Researcher: The site on this bacterial BrnT family toxin mixes aromatic rings with charged side chains and open backbone groups, across a helix and a neighbouring strand. A binder has to cover the greasy parts without leaving buried polar groups short of partners.

The target sequence is: MVYKGRQITFEEACSTFFDDYAVTIEDIGHYDEQRLLTTGMSKDFRLLTVVWVESNDTFRLITAFEPTKDQQRRYEYAKRNS

The starting nanobody is: QVKLEESGGGLVQAGRSLRLSCAASEHISSLGLIGWFRQAPGKERESVAVIFLKLGKTSYADSVKGRFTISRDNAKKTLYLQMNSLKPEDTAVYYCAAMDRRNGYDFSWGQGTQVTVSS

A model of the two together, with the target as the first chain:
């Protein structure tokens, strides 16, 4: 499965949630739904940022991509101070 | 490694319901992620309904929202998929799959159970 045509499978995106050092932040939004960004190490040993939306007891994976420099720095800082 | 075994598939008329079961060799609560996937002939395998157990959240494919419900019974080590208002487009082999770090972060897959929906 290819996610957003960037050769990131659904399985790989899911694997980031198992990284004990993963960092989740709220996406600053003007929307009715809460979007979240999780940056973590995938099973294929690369950092990914996964965008997801939380609603009650459900959620929806929106997309995944390689982290921005700021997201990567936030992840590295949190890991170093853990 | 967790072992998974699906059951409950079969031939059913459109508009009817079917309930799939997945027996796991471990308690569901000890896994990181568990869910149902399906593969129709000539198509890639797709997720249907997935529980992210660490988050306590459930994700459904848009094509099944409002019709399918995933649930679990941790004491019985069983995952369920209630499929209501079935359509011919739901015809596929349905797989139970689980992921956790002890399994190298790859999915452990069941053998699949065929669901065929006739019009």
């Amino acid at each position: 499965m290819v996610y957003k045509g960037r050769q990131i499978t659904f399985e790989e995106a899911c694997s980031t949630f198992f990284d004990d050092y993963a960092v989740t932040i709220e996406d600053i939004g003007h929307y009715d739904e809460q979007r979240l960004l999780t940056t973590g190490m995938s099973k294929d040993f690369r950092l990914l940022t996964v965008v997801w939306v939380e609603s009650n007891d459900t959620f929806r994976l929106i997309t995944a991509f390689e982290p921005t420099k700021d997201q990567q720095r936030r992840y590295e800082y949190a890991k170093r101070n853990s | 490694q967790v072992k998974l075994e699906e059951s409950g598939g079969g031939l059913v008329q459109a508009g009817r319901s079917l309930r799939l079961s997945c027996a796991a060799s471990e308690h569901i609560s000890s896994l990181g992620l568990i869910g149902w996937f399906r593969q129709a002939p000539g198509k890639e395998r797709e997720s249907v309904a997935v529980i992210f157990l660490k988050l306590g959240k459930t994700s459904y494919a848009d094509s099944v929202k409002g019709r399918f419900t995933i649930s679990r019974d941790n004491a019985k080590k069983t995952l369920y998929l209630q499929m209501n208002s079935l359509k011919p487009e739901d015809t596929a082999v349905y797989y139970c799959a689980a992921m956790d770090r002890r399994n190298g972060y790859d999915f452990s897959w069941g053998q699949g159970t065929q669901v065929t929906v006739s019009s």

How do the two meet?

Modeller: All structures and effects here come from computation, not experiment. Numbering runs sequentially along each chain, with no antibody scheme. On the helix, the binder's framework residues Phe37 and Ser47 join Val50 of CDR2 around target Phe10, while CDR1 and CDR3 cover target Glu11, Cys14, Ser15 and Phe18. CDR2 also lies along the target backbone from Asp57 to Phe59.

Researcher: What happens in the first trial, F107Y in the binder's CDR3?

Modeller: Computed binding goes down. Phe107 rests against target Glu11, whereas the tyrosine variant has no reliable modelled position on the target. Tyrosine adds only a hydroxyl, so I infer that this spot lacks either the room or a hydrogen-bond partner for it.

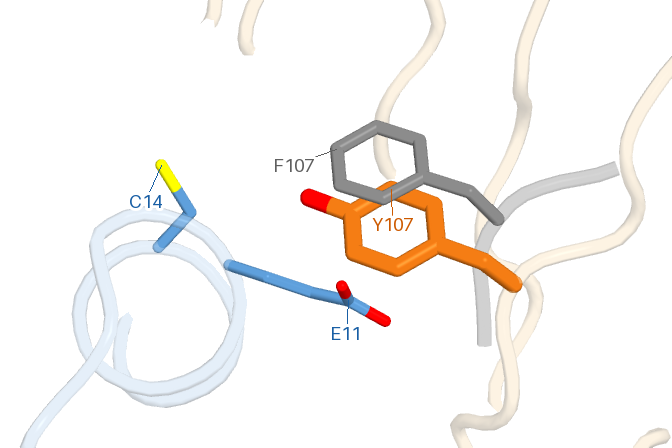
F107Y, with the old side chain in gray, the new one in orange, and target Glu11 and Cys14 in blue. Throughout, dashed lines are the polar contacts of just the one model drawn; the text follows the consensus of the predictions, so the two can differ.

Researcher: What about L33F, in CDR1?

Modeller: It is a poorer predicted binder than the parent sequence. Leu33 touches Cys14 and Phe18 on the target helix, and with phenylalanine the arrangement of the complex becomes uncertain. Both residues are hydrophobic, which suggests that the larger, rigid ring is the difficulty.

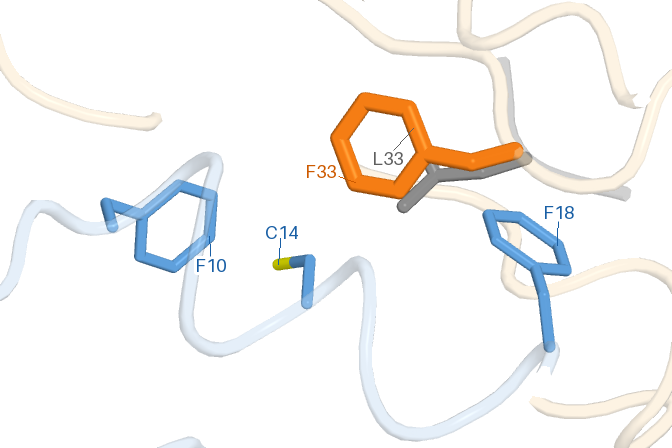
L33F beside target Phe10, Cys14 and Phe18.

Researcher: How does F52W fare in CDR2?

Modeller: It underperforms in silico. The binder's Phe52 sits among target Cys14, Phe17 and Phe59, but no dependable contacts can be assigned to the tryptophan. Aromatic neighbours suit an indole chemically, yet this one may simply be too large for the space.

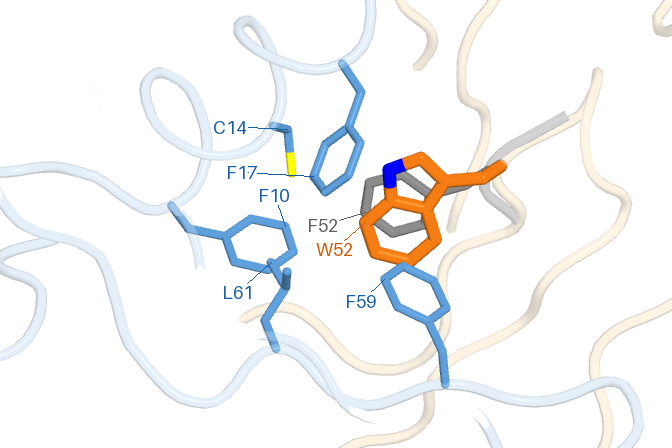
F52W laid onto the parent's pose, near target Cys14, Phe17 and Phe59.

Researcher: And F52N at the same position?

Modeller: Predicted affinity rises sharply, and F52N enters the parent sequence. Asn52 keeps only the contact with target Phe59, but its neighbours adjust. Binder Lys54 now hydrogen-bonds to the backbone of target Phe17 and leans on target Phe18, while binder Lys57 gains a hydrogen bond to the backbone of target Ser55. In exchange, binder Leu55 leaves target Phe17, and binder Arg101 loses its salt bridge to target Asp20. Taken with the tryptophan result, this suggests that a smaller residue lets the whole loop settle more favorably.

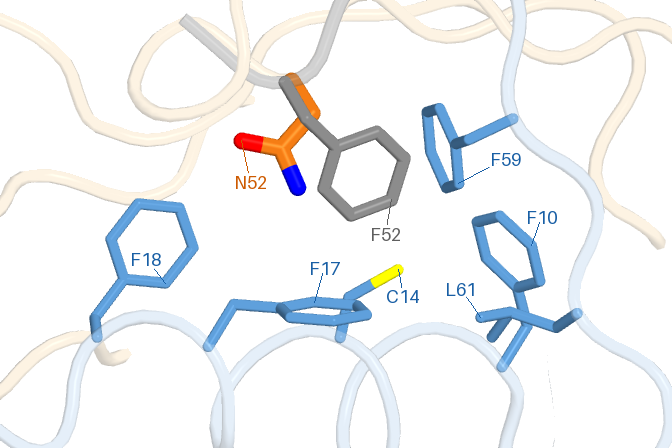
F52N among target Cys14, Phe17, Phe18 and Phe59.

Researcher: What does L33R do in CDR1?

Modeller: It is predicted to bind far worse than the new parent sequence. Leu33 there touches target Cys14, and the arginine variant cannot be placed with confidence. Arginine would bring extra length and a charge to a largely nonpolar patch. Since phenylalanine also loses, a compact hydrophobic residue seems to fit best.

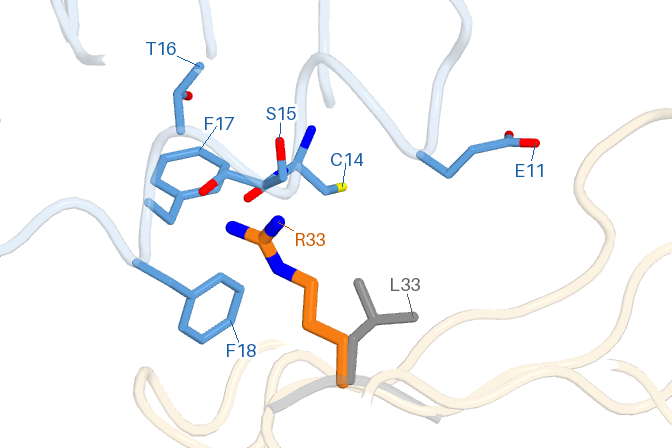
L33R laid onto the parent's pose, along the target helix from Glu11 to Phe18.

Researcher: And the charge reversal K54E, in CDR2?

Modeller: Computed binding goes down steeply. Glutamate still touches target Phe18, but lysine's hydrogen bond to the backbone of target Phe17 disappears. Lysine can donate to a backbone carbonyl and a carboxylate cannot, which probably explains the loss. New contacts from binder Leu33 and Tyr105 to target Phe18 do not compensate.

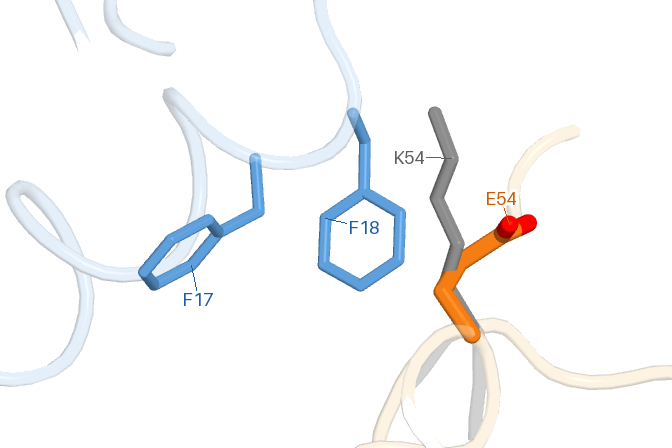
K54E next to target Phe17 and Phe18.

Researcher: How does F107N compare, in CDR3?

Modeller: It is a much poorer predicted binder. In this parent sequence, Phe107 lies against target Glu11 and Lys43; with asparagine, no clear binding arrangement emerges. Charged side chains have nonpolar stems, and a broad ring presumably covers them better than a small amide.

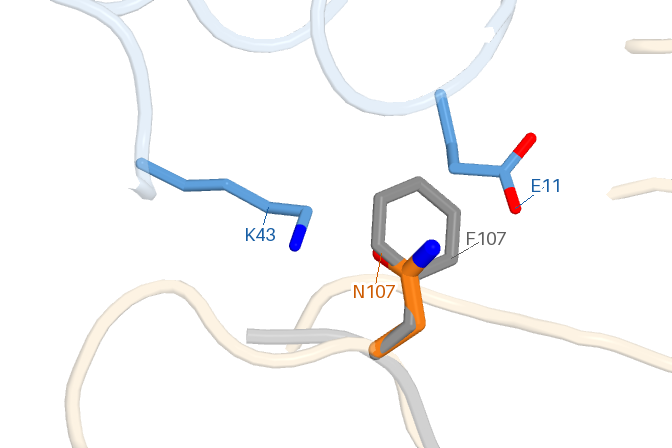
F107N laid onto the parent's pose, with target Glu11 and Lys43.

Researcher: What about D106V, next door?

Modeller: Predicted affinity falls a long way. Asp106 only grazes target Lys43 in the parent sequence, and the valine variant's placement is unreliable, so the contacts do not explain the result. A branched hydrophobic residue might disturb the shape of CDR3.

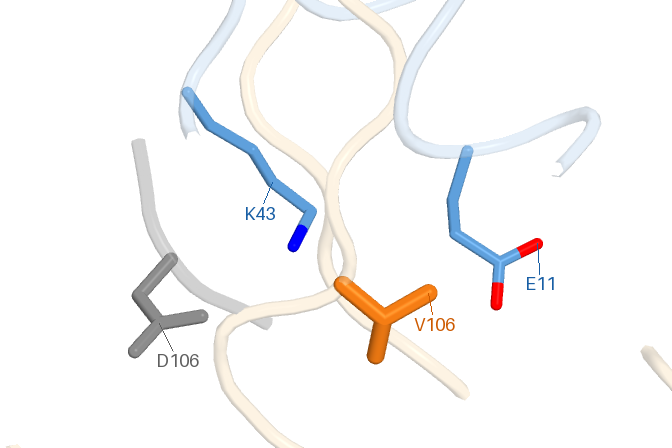
D106V laid onto the parent's pose, near target Glu11 and Lys43.

Researcher: What follows from K57G in CDR2?

Modeller: It underperforms badly in silico. Binder Lys57 stretches across target Glu54, Asp57, Thr58 and Phe59, and hydrogen-bonds to the backbone of target Ser55 and Asn56. The glycine variant finds no convincing fit. Removing the side chain likely costs both surface coverage and polar anchoring, and may loosen the backbone too.

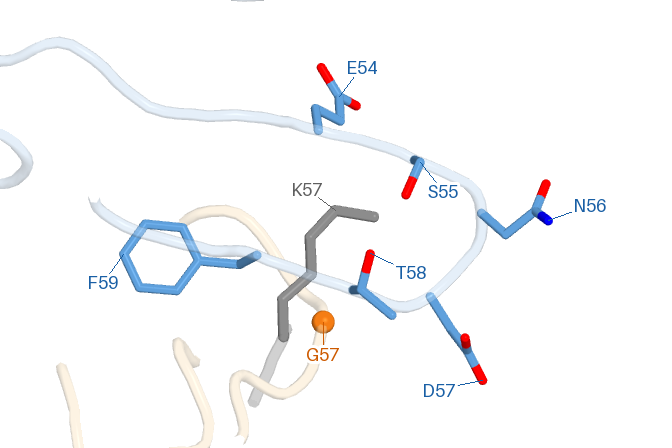
K57G opposite the target stretch from Glu54 to Phe59.

Researcher: And K57H?

Modeller: This too is predicted to bind far worse, again without a trustworthy structure for the complex. Histidine can donate hydrogen bonds, but it is shorter, stiffer and mostly neutral. Both replacements point to a need for lysine's reach and positive tip in this acidic region.

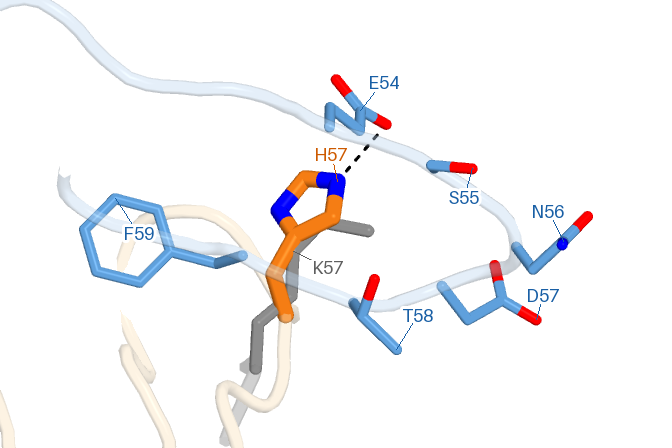
K57H with target residues Glu54 through Phe59.

Researcher: How does L55F do, in the same loop?

Modeller: Computed binding goes down. Binder Leu55 touches target Trp52 and Phe59. Phenylalanine keeps the tryptophan contact but trades target Phe59 for Phe17. The ring apparently fits this aromatic cluster less well than leucine's branched side chain.

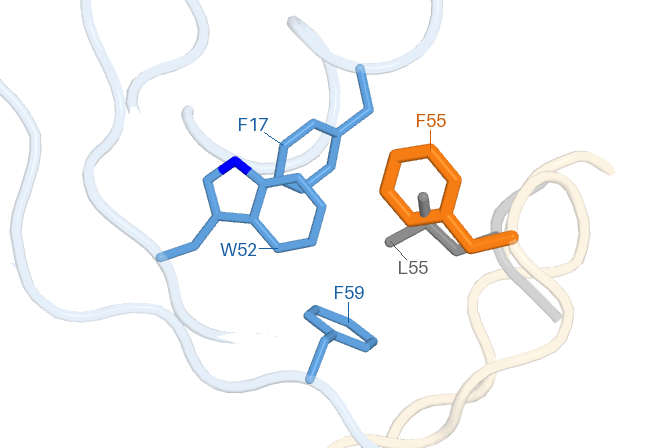
L55F among target Phe17, Trp52 and Phe59.

Researcher: What about Y105R, in CDR3?

Modeller: It is a better predicted binder, so the parent sequence becomes F52N/Y105R. Tyr105 simply rests on target Phe18. Arginine keeps that contact, adds one with target Lys43, and hydrogen-bonds to the backbone of target Ser15, Met41 and Ser42. Its long stem can cover nonpolar surface while its guanidinium group donates to carbonyls. That plausibly outweighs the loss of a salt bridge between binder Arg45 and target Glu11.

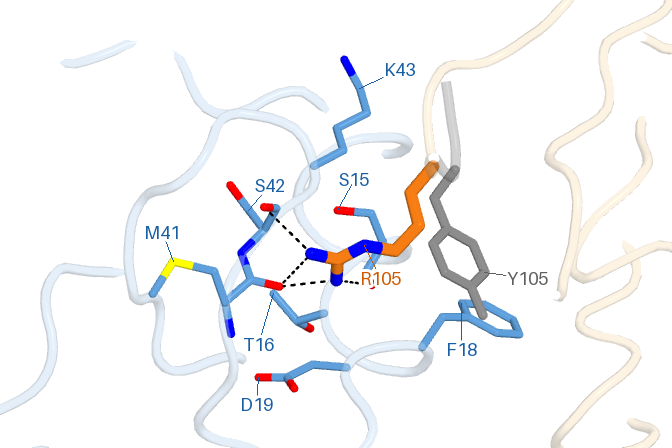
Y105R with target Ser15, Phe18, Met41, Ser42 and Lys43.

Researcher: What does F107K do nearby?

Modeller: Predicted affinity falls sharply. The parent's ring lies against target Glu11 and Lys43, while the lysine variant's position remains unresolved. Lysine could in principle pair with the glutamate, but would also approach another positive charge. Every replacement tried here is more polar than phenylalanine, suggesting that nonpolar coverage matters more.

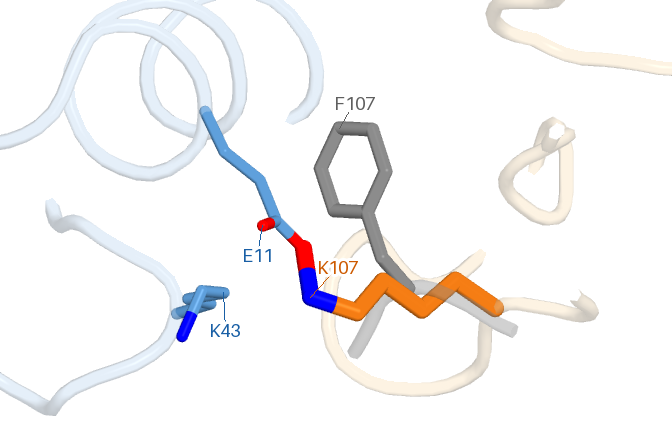
F107K beside target Glu11 and Lys43.

Researcher: And S59K, in CDR2?

Modeller: That variant is predicted to bind much worse. Binder Ser59 touches target Phe59 and hydrogen-bonds to its backbone. Lysine touches target Phe10 and Phe59 but loses that bond. Elsewhere, binder Arg45 and Arg101 gain salt bridges to target Glu11 and Asp20, respectively, and binder Lys65 no longer sits near the like charge of target Arg60. A loss despite these changes suggests that serine's short-range hydrogen bond is valuable.

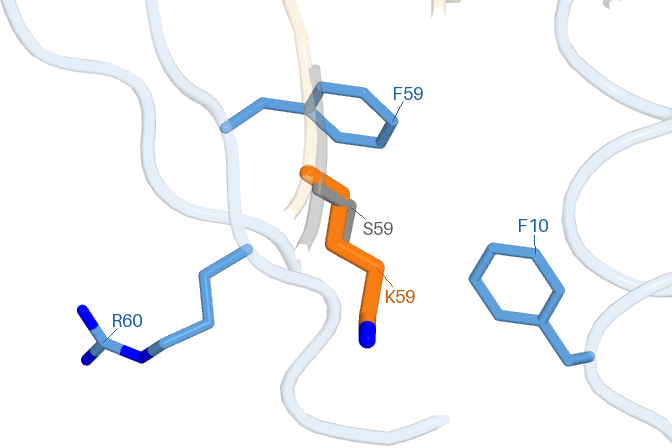
S59K near target Phe10, Phe59 and Arg60.

Researcher: How about its neighbour, T58S?

Modeller: Computed binding is about unchanged, and threonine stays. Either residue pairs its own backbone with that of target Asp57 and Phe59, so threonine's methyl group seems dispensable. Binder Arg45 regains its salt bridge to target Glu11, and binder Val50 reaches target Phe59, without clear benefit.

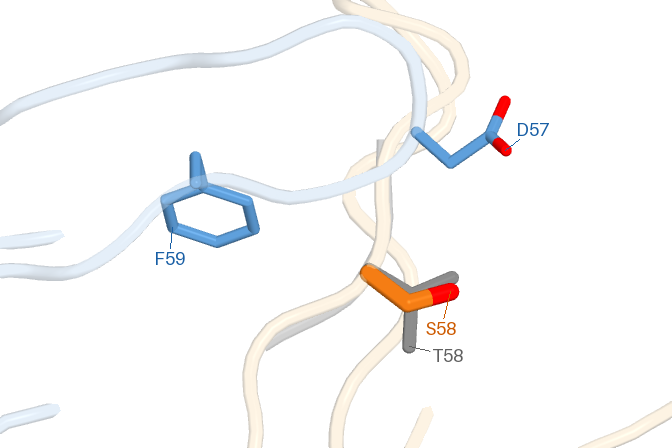
T58S alongside target Asp57 and Phe59.

Researcher: What happens with L55F now that the parent sequence carries Arg105?

Modeller: It underperforms by a wide margin in silico. Leucine still contacts target Trp52 and Phe59, and this time the phenylalanine variant has no well-defined placement. The preference for leucine holds in both backgrounds, though the contacts do not say why the penalty grows.

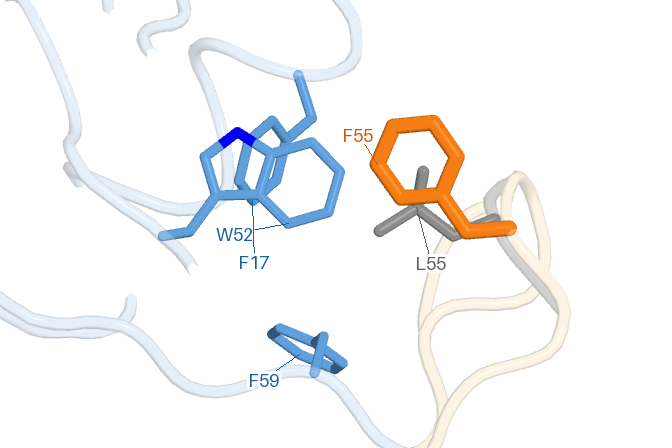
L55F in the Arg105 background, with target Phe17, Trp52 and Phe59.

Researcher: What is the effect of M99W in CDR3?

Modeller: Predicted affinity holds roughly level, so methionine remains. Tryptophan keeps the contacts with target Ser15 and Phe18 and adds Lys43. Binder Asn52 reaches target Phe18, and binder Arg101 pairs with target Asp20. However, binder Arg105 loses target Phe18 and its hydrogen bonds to target Ser15 and Met41, while its backbone gains one to target Lys43. The gains and losses appear to cancel.

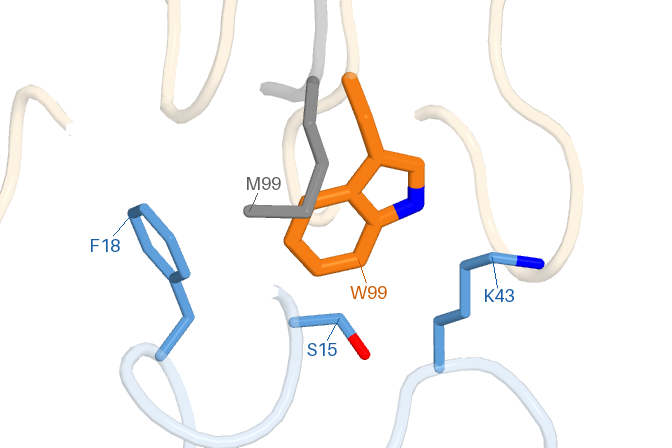
M99W beside target Ser15, Phe18 and Lys43.

Researcher: And D106N, in that loop?

Modeller: It is predicted to bind about equally well and is not carried forward. Neither residue makes a lasting target contact here, although the salt bridge from binder Arg45 to target Glu11 returns. Set against valine in the earlier parent sequence, this suggests that polarity or shape matters more than charge.

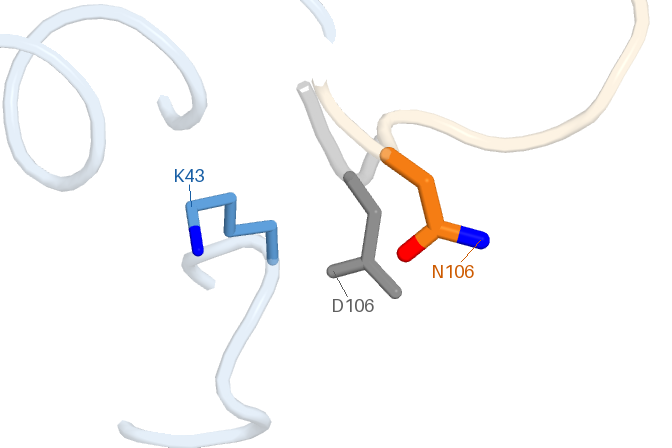
D106N near target Lys43.

Researcher: Which design comes out best overall?

Modeller: F52N/Y105R, a far better predicted binder than the starting nanobody, with a confidently modelled interface.

Its sequence is: QVKLEESGGGLVQAGRSLRLSCAASEHISSLGLIGWFRQAPGKERESVAVINLKLGKTSYADSVKGRFTISRDNAKKTLYLQMNSLKPEDTAVYYCAAMDRRNGRDFSWGQGTQVTVSS

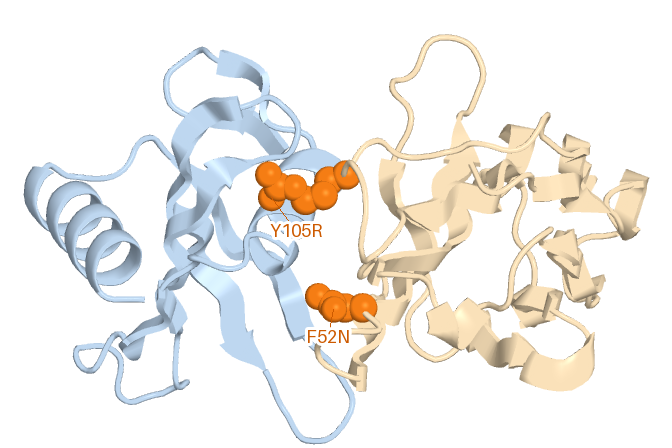
The whole final complex, with the target in pale blue, the binder in pale orange, and the F52N/Y105R side chains as orange spheres.

Researcher: So what does this target want from a binder?

Modeller: The predictions favor hydrogen bonds to the target backbone, surrounded by nonpolar contacts of the appropriate size. In the binder, the long donors Lys54, Lys57 and Arg105 reach backbone groups, while Ser59 and the main chain at position 58, as threonine or serine, hold the region around target Phe59. A small polar asparagine is preferred to an aromatic ring at binder position 52.

For nonpolar coverage, they favor leucine at binder positions 33 and 55 and phenylalanine at 107, with methionine or tryptophan at 99. Binder Phe37, Ser47 and Val50 cover target Phe10, though no trial varies them. Binder position 106 accepts aspartate or asparagine.

The replacements to avoid in the binder, by these predictions, are bulkier residues at 33, 52 and 55, an acid at 54, shorter side chains at 57, lysine at 59, valine at 106 and polar groups at 107. Added rings or salt bridges do not by themselves raise computed binding, particularly when they cost a hydrogen bond to the target backbone.